# Antibody substitutions against a nuclear transport factor 2 family protein

The target, a nuclear transport factor 2 family protein from a Planctomycetota bacterium: MSISRETLQRYLDVHNAAIDAGDFAALVQLFAPDGELHFVGIDFGPFAGRDAIAAAFRERPPINKLALTSVTADGNKATAVYATAENPGERAGTLVLTTDDELIRRLTISVIKRPTDG

The starting antibody Fv, numbered sequentially along each chain: VH: QVQLVQSGAEVKKPGSSVKVSCKASGGTLRYSIISWVRQAPGQGLEWMGGILVKQGWPNYAQKFQGRVTITADESTSTAYMELSSLRSEDTAVYYCARGELEYNDYFATATNSFDIWGQGTTVTVSS VL: QSALTQPASVSASPGQSITISCTGTSSFSLSYNSVSWYQQHPGKAPKLLIFDTNKRASGVSHRFSGSKSGNTASLTISGLQAEDEADYYCASRITFYYIVFGTGTKVTVL

Computed backbone of the complex, before any changes:
Amino acid sequence: MSISRETLQRYLDVHNAAIDAGDFAALVQLFAPDGELHFVGIDFGPFAGRDAIAAAFRERPPINKLALTSVTADGNKATAVYATAENPGERAGTLVLTTDDELIRRLTISVIKRPTDG
Amino acid sequence: QVQLVQSGAEVKKPGSSVKVSCKASGGTLRYSIISWVRQAPGQGLEWMGGILVKQGWPNYAQKFQGRVTITADESTSTAYMELSSLRSEDTAVYYCARGELEYNDYFATATNSFDIWGQGTTVTVSS
Amino acid sequence: QSALTQPASVSASPGQSITISCTGTSSFSLSYNSVSWYQQHPGKAPKLLIFDTNKRASGVSHRFSGSKSGNTASLTISGLQAEDEADYYCASRITFYYIVFGTGTKVTVL
């Protein structure tokens, strides 16, 4: 199993635990000190460095636990399709992660806007 | 058209606690931040704290940390604010107010405004 | 604890225009944060007038307009009417949860 695949799985596990706590400090620590967080499809970011990434999660907190529906890893890059854990049959976007050793060098999150059910 | 209806006025002794409710009618609070804002007689508006209703995550102004507890019951569309160790300076009108969320499947963004306000609950602290 | 600064009072005659200022602090600047404005008549809950600095809430008269330049936001009431006599508050969101209010401005219609 590649380091990038293991790192992506660790991101998911820490992300989902952070949803229970409402506290994303552990998620930030998975990034390299100068690591980057990018969003696609939304004018938000990019964010470089742990302080900026922490501020991003405070400004727009993750709100749903996620489930991965496919994972492809090649060297230090991993790509996954994700859904919410509550609705795993509906794709919500993609995660693209590159690693620097065991830490996240860059995470790119693609987001698909959906109508709310109310 | 969502409306926020608050519980009735309360008279309390110093050192006691008060719990104010804020119930939504005509809609849900699931996708909202509910904030509590108070106003002492002749004074301005003061934000006390808020809660992300679906997630149950409260956040409090530093001034009230340790004395305020904000909760929500999604099943009844009701938010609550409890203020303990009451003092005479806690005499005020307490409002709940709704902030809408913009969200997708990954994250939420709070809007910059309170679009719907409860009618207010007068709490009088007197010995 | 920190509040946005507003003048304590403003007065004018019916038909005139007034402007209410709302100024941030050195530690919390309005330059990069949008502002909302609320009207409060005596004994009533606040009512949203302006959101996102310059957008009117549904049902709000075109006599109300908002703007911002640097660290100062402004609410302008044109064609002042007797029912505009009220308290006015600006507010800005600092974080996902935290909103800071202005000190409030009493508008008197002469």

The site combined helices, strands and loops. From CDR-H3, heavy-chain Tyr106 sat among target His15, Phe39, Pro62, Leu66, Tyr82 and Ile109, while heavy-chain Phe107 lay against target Phe39, Ile42, Phe44 and Arg60. CDR-H2 met the surface around target Ile19 and Ile63, and CDR-L3 reached target Glu59 and Pro61.

All structures and binding changes here were computed, and none was checked by experiment. Each step was compared with the reference, the best design up to that point.

## Step 1: heavy-chain Thr28Ser

Thr28Ser was predicted to be neutral. Neither residue made lasting target contact from this CDR-H1 position, so removing a methyl group probably mattered little. Threonine stayed.

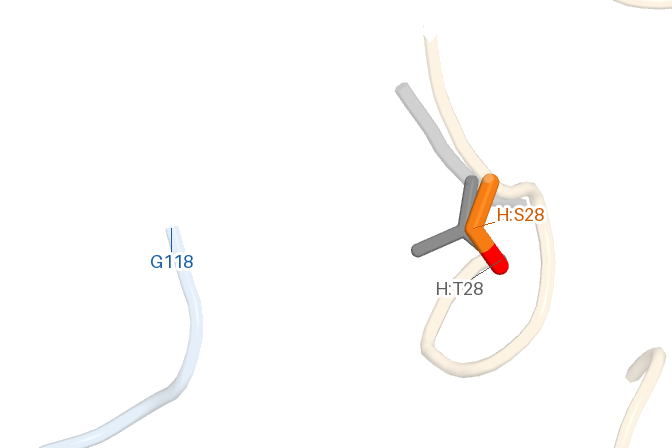
Heavy-chain Thr28Ser with target Gly118, showing the old side chain in gray, the new in orange and the target in blue. Only one of the repeated predictions is pictured each time, with dashes for its possible hydrogen bonds; the text follows the consensus of the predictions, so the two can differ.

## Step 2: heavy-chain Asp105Ser, Tyr106Gln and Phe107Leu; light-chain Phe96Trp

These substitutions were predicted to diminish binding greatly and were dropped. No reliable complex emerged, leaving only the old contacts to interpret. Heavy-chain Asp105 had formed a salt bridge with target Arg114, and heavy-chain Tyr106 had hydrogen-bonded to target Tyr11 within a largely hydrophobic pocket. Removing both aromatic rings at 106 and 107 plausibly cost much packing, though no substitution was isolated.

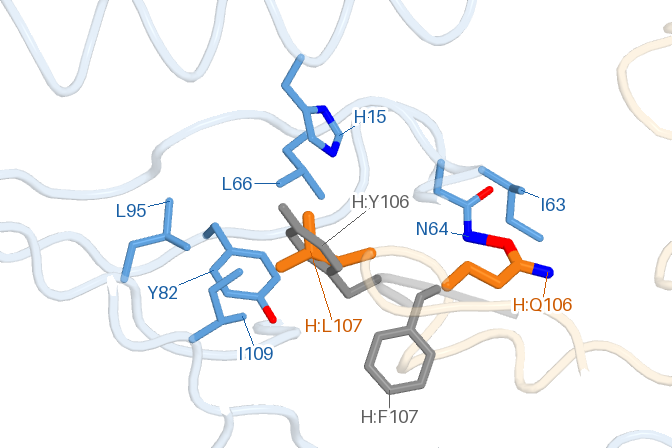
Heavy-chain Tyr106Gln and Phe107Leu with target His15, Leu66, Tyr82 and Ile109.

## Step 3: heavy-chain Tyr31Glu, Tyr106Ser and Phe107Leu; light-chain Phe96Tyr

This set was predicted to be strongly deleterious, and the reference stood. Again, the antibody could not be placed with confidence. Heavy-chain Tyr31 had lacked stable contacts, and the light-chain substitution kept a ring, so suspicion fell on the two CDR-H3 aromatics. Serine could hardly fill a tyrosine's space.

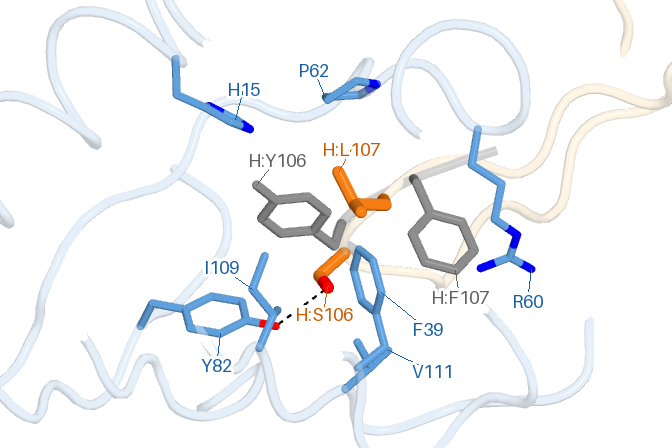
Heavy-chain Tyr106Ser and Phe107Leu with target Phe39, Arg60, Pro62 and Tyr82.

## Step 4: heavy-chain Thr109Lys

Thr109Lys was predicted to boost binding and became the reference. In CDR-H3, threonine had hydrogen-bonded to and packed against target Arg60. Lysine kept the packing but lost the bond and brought two positive charges together, which is normally unfavorable. Heavy-chain Trp57 gained contact with target Pro61, but the local contacts did not explain the improvement.

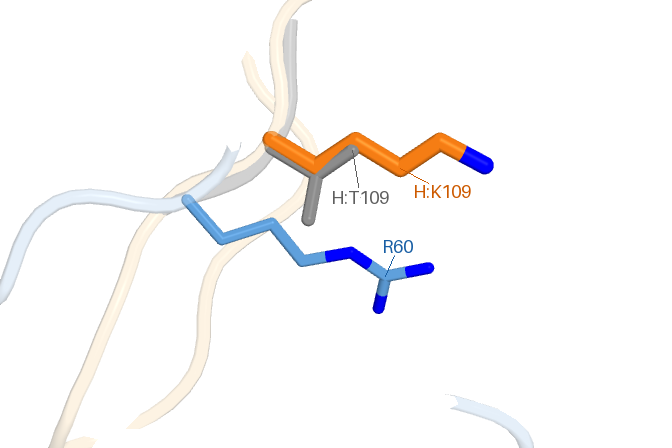
Heavy-chain Thr109Lys with target Arg60.

## Step 5: heavy-chain Gln55Lys, Trp57Arg and Asp105Phe; light-chain Ile99Arg

Together these were predicted to diminish binding sharply, and they were discarded. The model offered no dependable arrangement. Heavy-chain Trp57, in CDR-H2, had covered target Ile19, Gly22, Phe24 and Pro61 and hydrogen-bonded to the Ile19 backbone. A charged, flexible arginine seemed poorly suited to that nonpolar patch, although the other substitutions could have contributed.

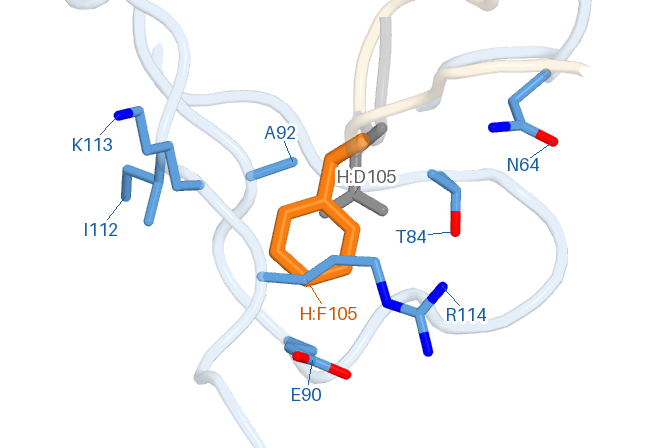
Heavy-chain Asp105Phe with target Thr84, Ala92, Ile112 and Arg114.

## Step 6: heavy-chain Leu52Asn

Leu52Asn was predicted to be deleterious, so leucine remained. This CDR-H2 residue had only grazed target Ile63. Asparagine lost that contact, and the salt bridge from heavy-chain Lys54 to target Glu86 also disappeared. Leucine may have helped position the loop.

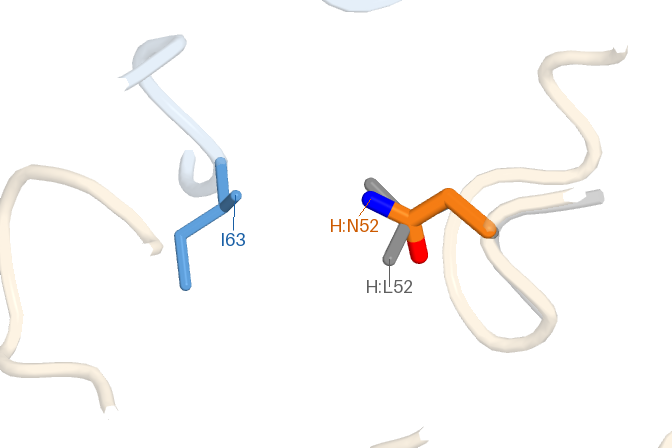
Heavy-chain Leu52Asn with target Ile63.

## Step 7: heavy-chain Gln55Lys, Leu101Val and Asp105Phe; light-chain Thr95Asp

The combination was predicted to be beneficial, and all four substitutions entered the reference. Heavy-chain Phe105 gave up the salt bridge to target Arg114 but kept its backbone hydrogen bond to Asn64. Its packing spread beyond target Thr84 and Ala92 to Val111, Ile112 and Pro115, a surface that plausibly suited a ring.

Heavy-chain Lys55 preserved glutamine's hydrogen bond to the target Ile63 backbone, heavy-chain Val101 stayed clear of the target, and light-chain Asp95 brushed target Arg58. Elsewhere, heavy-chain Trp57 added packing and light-chain Phe96 gained a backbone bond to target Arg58, while polar links to target Glu86 and from heavy-chain Lys54 to target Asn64 were lost.

No single substitution could claim the gain. However, Gln55Lys and Asp105Phe had also appeared in step 5, making Trp57Arg or light-chain Ile99Arg the likelier problem there.

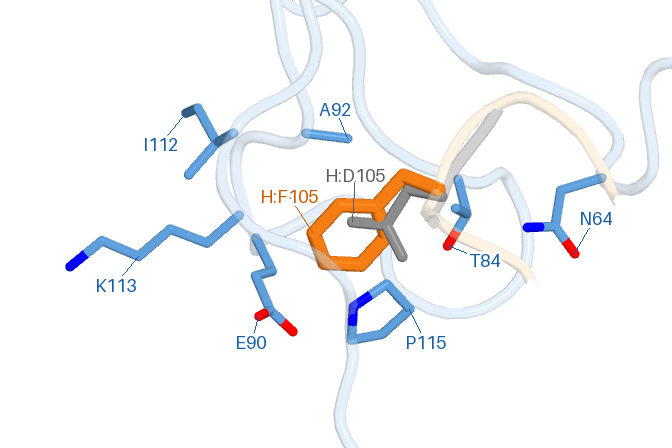
Heavy-chain Asp105Phe with target Thr84, Ala92, Ile112 and Pro115.

## Step 8: heavy-chain Tyr103Phe, Phe105Tyr, Tyr106Phe and Ala108Ser

These CDR-H3 substitutions were predicted to diminish binding substantially and were not kept. Phe106 still occupied the pocket but lacked the hydroxyl that had bonded to target Tyr11. Phe103 remained against target Ile63, while Tyr105 and Ser108 added hydrogen bonds to target Glu90 and the Pro61 backbone, respectively. Heavy-chain Lys55 lost its bond to target Ile63. The new bonds apparently did not compensate for those lost.

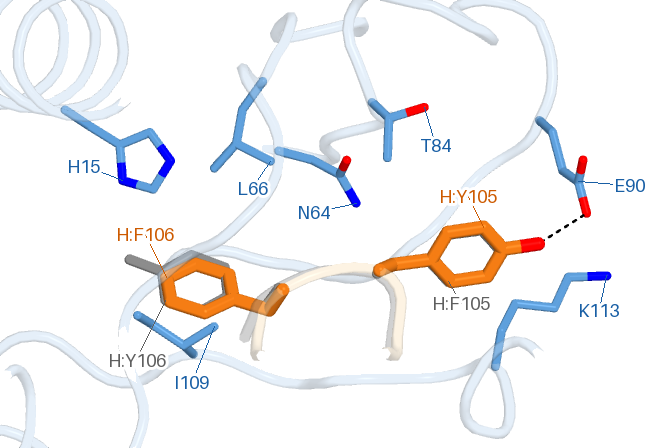
Heavy-chain Tyr106Phe and Phe105Tyr with target Leu66, Thr84, Glu90 and Ile109.

## Step 9: heavy-chain Phe107Trp; light-chain Phe96Met

The pair was predicted to leave binding about the same, and the reference was retained. Heavy-chain Trp107 met target Phe39, Ile42 and Arg60, as phenylalanine had. Light-chain Met96 kept the packing on target Pro61 and the backbone bond to Arg58. Both positions seemed to tolerate another large hydrophobic residue. A new salt bridge from light-chain Asp95 to target Arg58 brought no evident net gain.

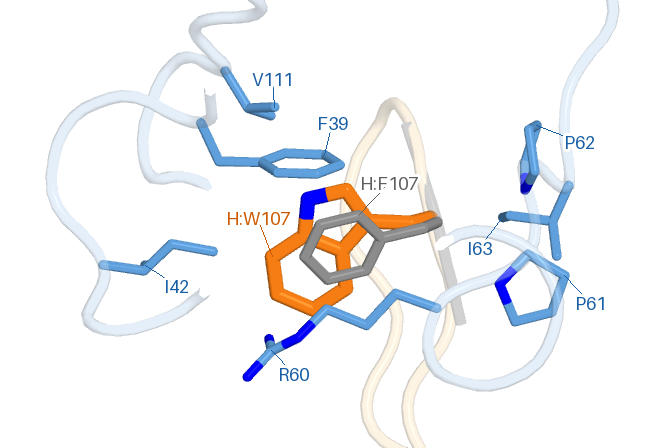
Heavy-chain Phe107Trp with target Phe39, Ile42 and Arg60.

## Step 10: heavy-chain Tyr31Asn and Tyr103Val

Predicted to boost binding, these two were carried forward. Tyr31 had by now come to rest against target Asp117, and Asn31 added a hydrogen bond there, as suits an amide beside a carboxylate. Val103 traded tyrosine's packing on target Ile63 for light contact with Ile63, Thr116 and Asp117, and heavy-chain Tyr106 lost contact with target His15. The new bond may have helped, but neither substitution was tested alone.

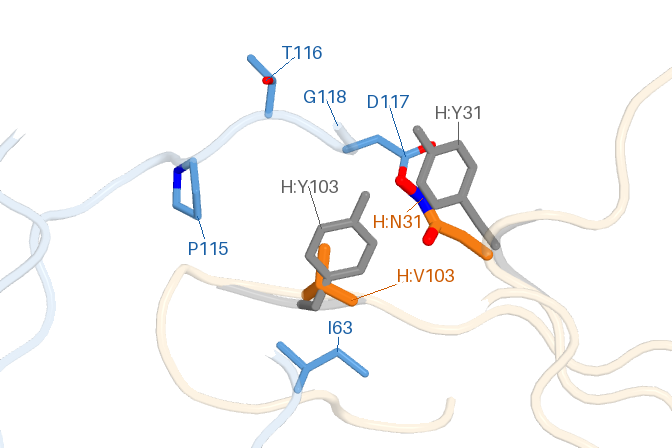
Heavy-chain Tyr103Val and Tyr31Asn with target Ile63, Thr116 and Asp117.

## Step 11: heavy-chain Trp57Tyr

Trp57Tyr was predicted to be highly deleterious, and tryptophan stayed. Tyrosine bonded to the backbone of target Asp20 instead of Ile19. It kept contact with target Ala21 and Gly22 but lost Ile19, Phe24, Pro61 and Ile63. The larger indole was probably needed to span this hydrophobic patch, consistent with step 5.

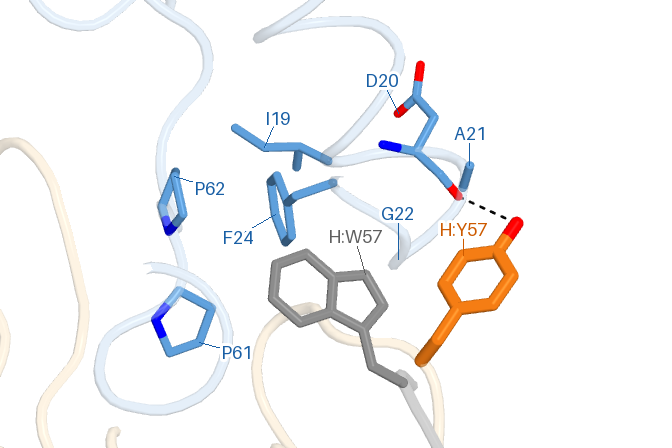
Heavy-chain Trp57Tyr with target Ile19, Asp20, Phe24 and Pro61.

## Step 12: heavy-chain Tyr106Asp and Ala108Ser

This pair was predicted to diminish binding markedly and was set aside. Asp106 retained packing only with target Leu66 and Tyr82, losing the bonds to Tyr11 and the Ile63 backbone. Placing a charge in this pocket was probably costly. Ser108 still packed on target Ile63, but its backbone bond moved from Pro61 to Arg60. As in step 8, heavy-chain Lys55 lost its hydrogen bond, so the shared serine also remained suspect.

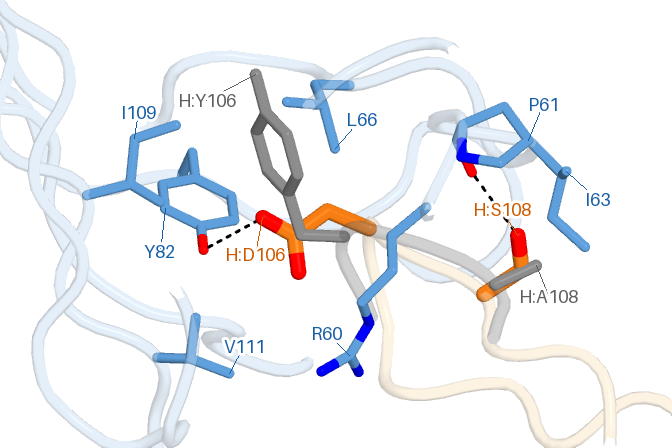
Heavy-chain Tyr106Asp and Ala108Ser with target Pro61, Ile63, Leu66 and Tyr82.

## Step 13: heavy-chain Ala108Gly; light-chain Phe96Ser

The two substitutions were predicted to be severely deleterious, and neither was adopted. No trustworthy structure resulted. Heavy-chain Ala108 had packed on target Ile63 and bonded backbone to backbone with Pro61, while light-chain Phe96 had covered target Glu59 and Pro61. Trimming both likely removed support around that loop, and glycine may have loosened CDR-H3.

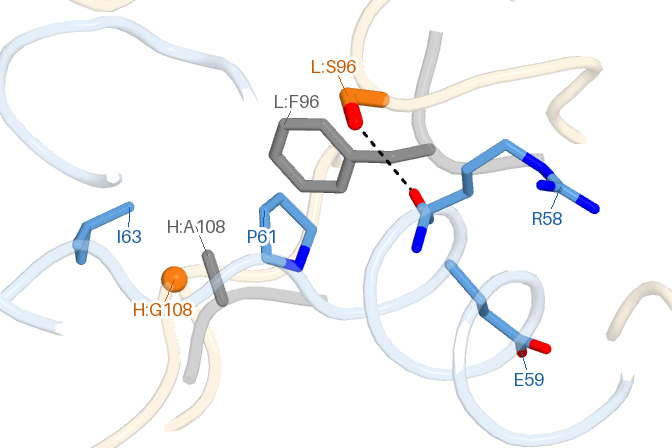
Heavy-chain Ala108Gly and light-chain Phe96Ser with target Glu59, Pro61 and Ile63.

## Step 14: heavy-chain Lys54Ser, Asn104Thr and Ala108Gln; light-chain Asp95Asn

These were predicted to diminish binding considerably, leaving the reference unchanged. The modelled placement was too uncertain to interpret. Heavy-chain Lys54 had formed a salt bridge with target Asp117, and heavy-chain Asn104 had packed on target Val111. Losing that charge pair or crowding glutamine into alanine's space could have been responsible.

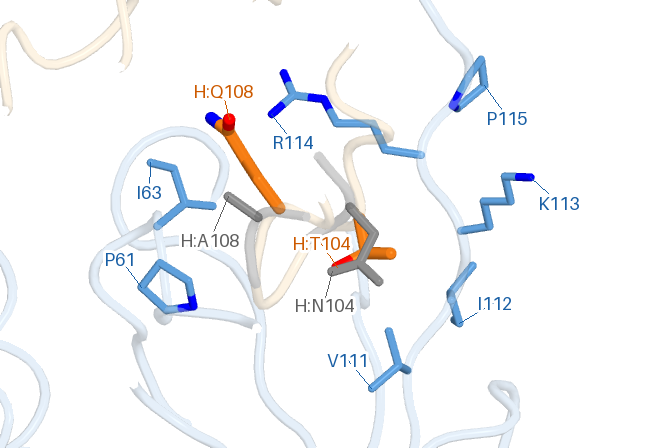
Heavy-chain Ala108Gln and Asn104Thr with target Pro61, Ile63 and Val111.

## Step 15: heavy-chain Phe105Tyr

Phe105Tyr was predicted to be neutral, so phenylalanine was kept. Tyrosine preserved the packing on target Thr84, Ala92, Val111 and Ile112, reached Arg114 and hydrogen-bonded to Glu90. That bond may merely have replaced bonds to water. The result suggested that step 8's loss came from its other substitutions.

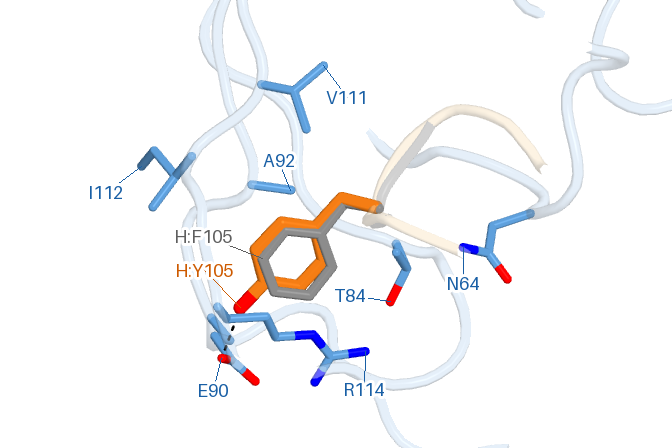
Heavy-chain Phe105Tyr with target Thr84, Glu90, Ala92 and Val111.

## What this target wants from a binder

The best design came from step 10 and was predicted to bind far better than the start, with a confidently modelled interface. It carried heavy-chain Tyr31Asn, Gln55Lys, Leu101Val, Tyr103Val, Asp105Phe and Thr109Lys, plus light-chain Thr95Asp.

Its sequence: VH: QVQLVQSGAEVKKPGSSVKVSCKASGGTLRNSIISWVRQAPGQGLEWMGGILVKKGWPNYAQKFQGRVTITADESTSTAYMELSSLRSEDTAVYYCARGEVEVNFYFAKATNSFDIWGQGTTVTVSS VL: QSALTQPASVSASPGQSITISCTGTSSFSLSYNSVSWYQQHPGKAPKLLIFDTNKRASGVSHRFSGSKSGNTASLTISGLQAEDEADYYCASRIDFYYIVFGTGTKVTVL

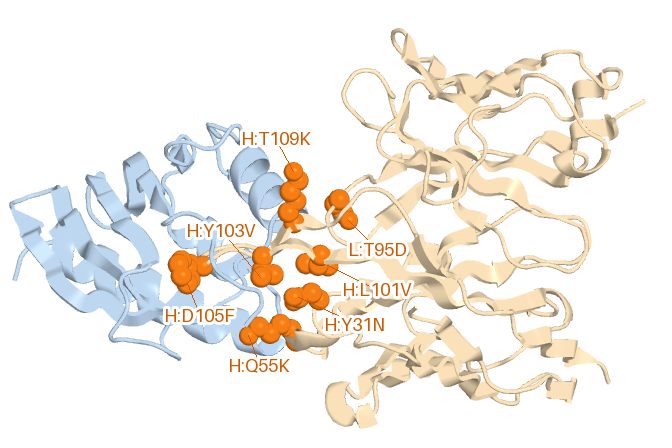
The final complex, with the target in pale blue, the antibody in pale orange and changed side chains as orange spheres.

The predictions favored a largely aromatic core on the heavy chain: tryptophan at 57 across target Ile19 and Phe24, tyrosine at 106 reaching target Tyr11, phenylalanine or tyrosine at 105, and phenylalanine or tryptophan at 107. Around the target's Pro61–Ile63 loop, they favored heavy-chain Leu52, Ala108 and Lys109, with a large hydrophobic residue at light-chain 96. At the edge, heavy-chain Asn31 and Lys54 supplied polar partners for target Asp117.

The predictions argued against shrinking heavy-chain Trp57 or making Leu52 polar. Every design replacing heavy-chain Tyr106 or Ala108 also fared much worse, although those substitutions always came with others. Extra hydrogen bonds or salt bridges alone did not reliably improve predicted binding.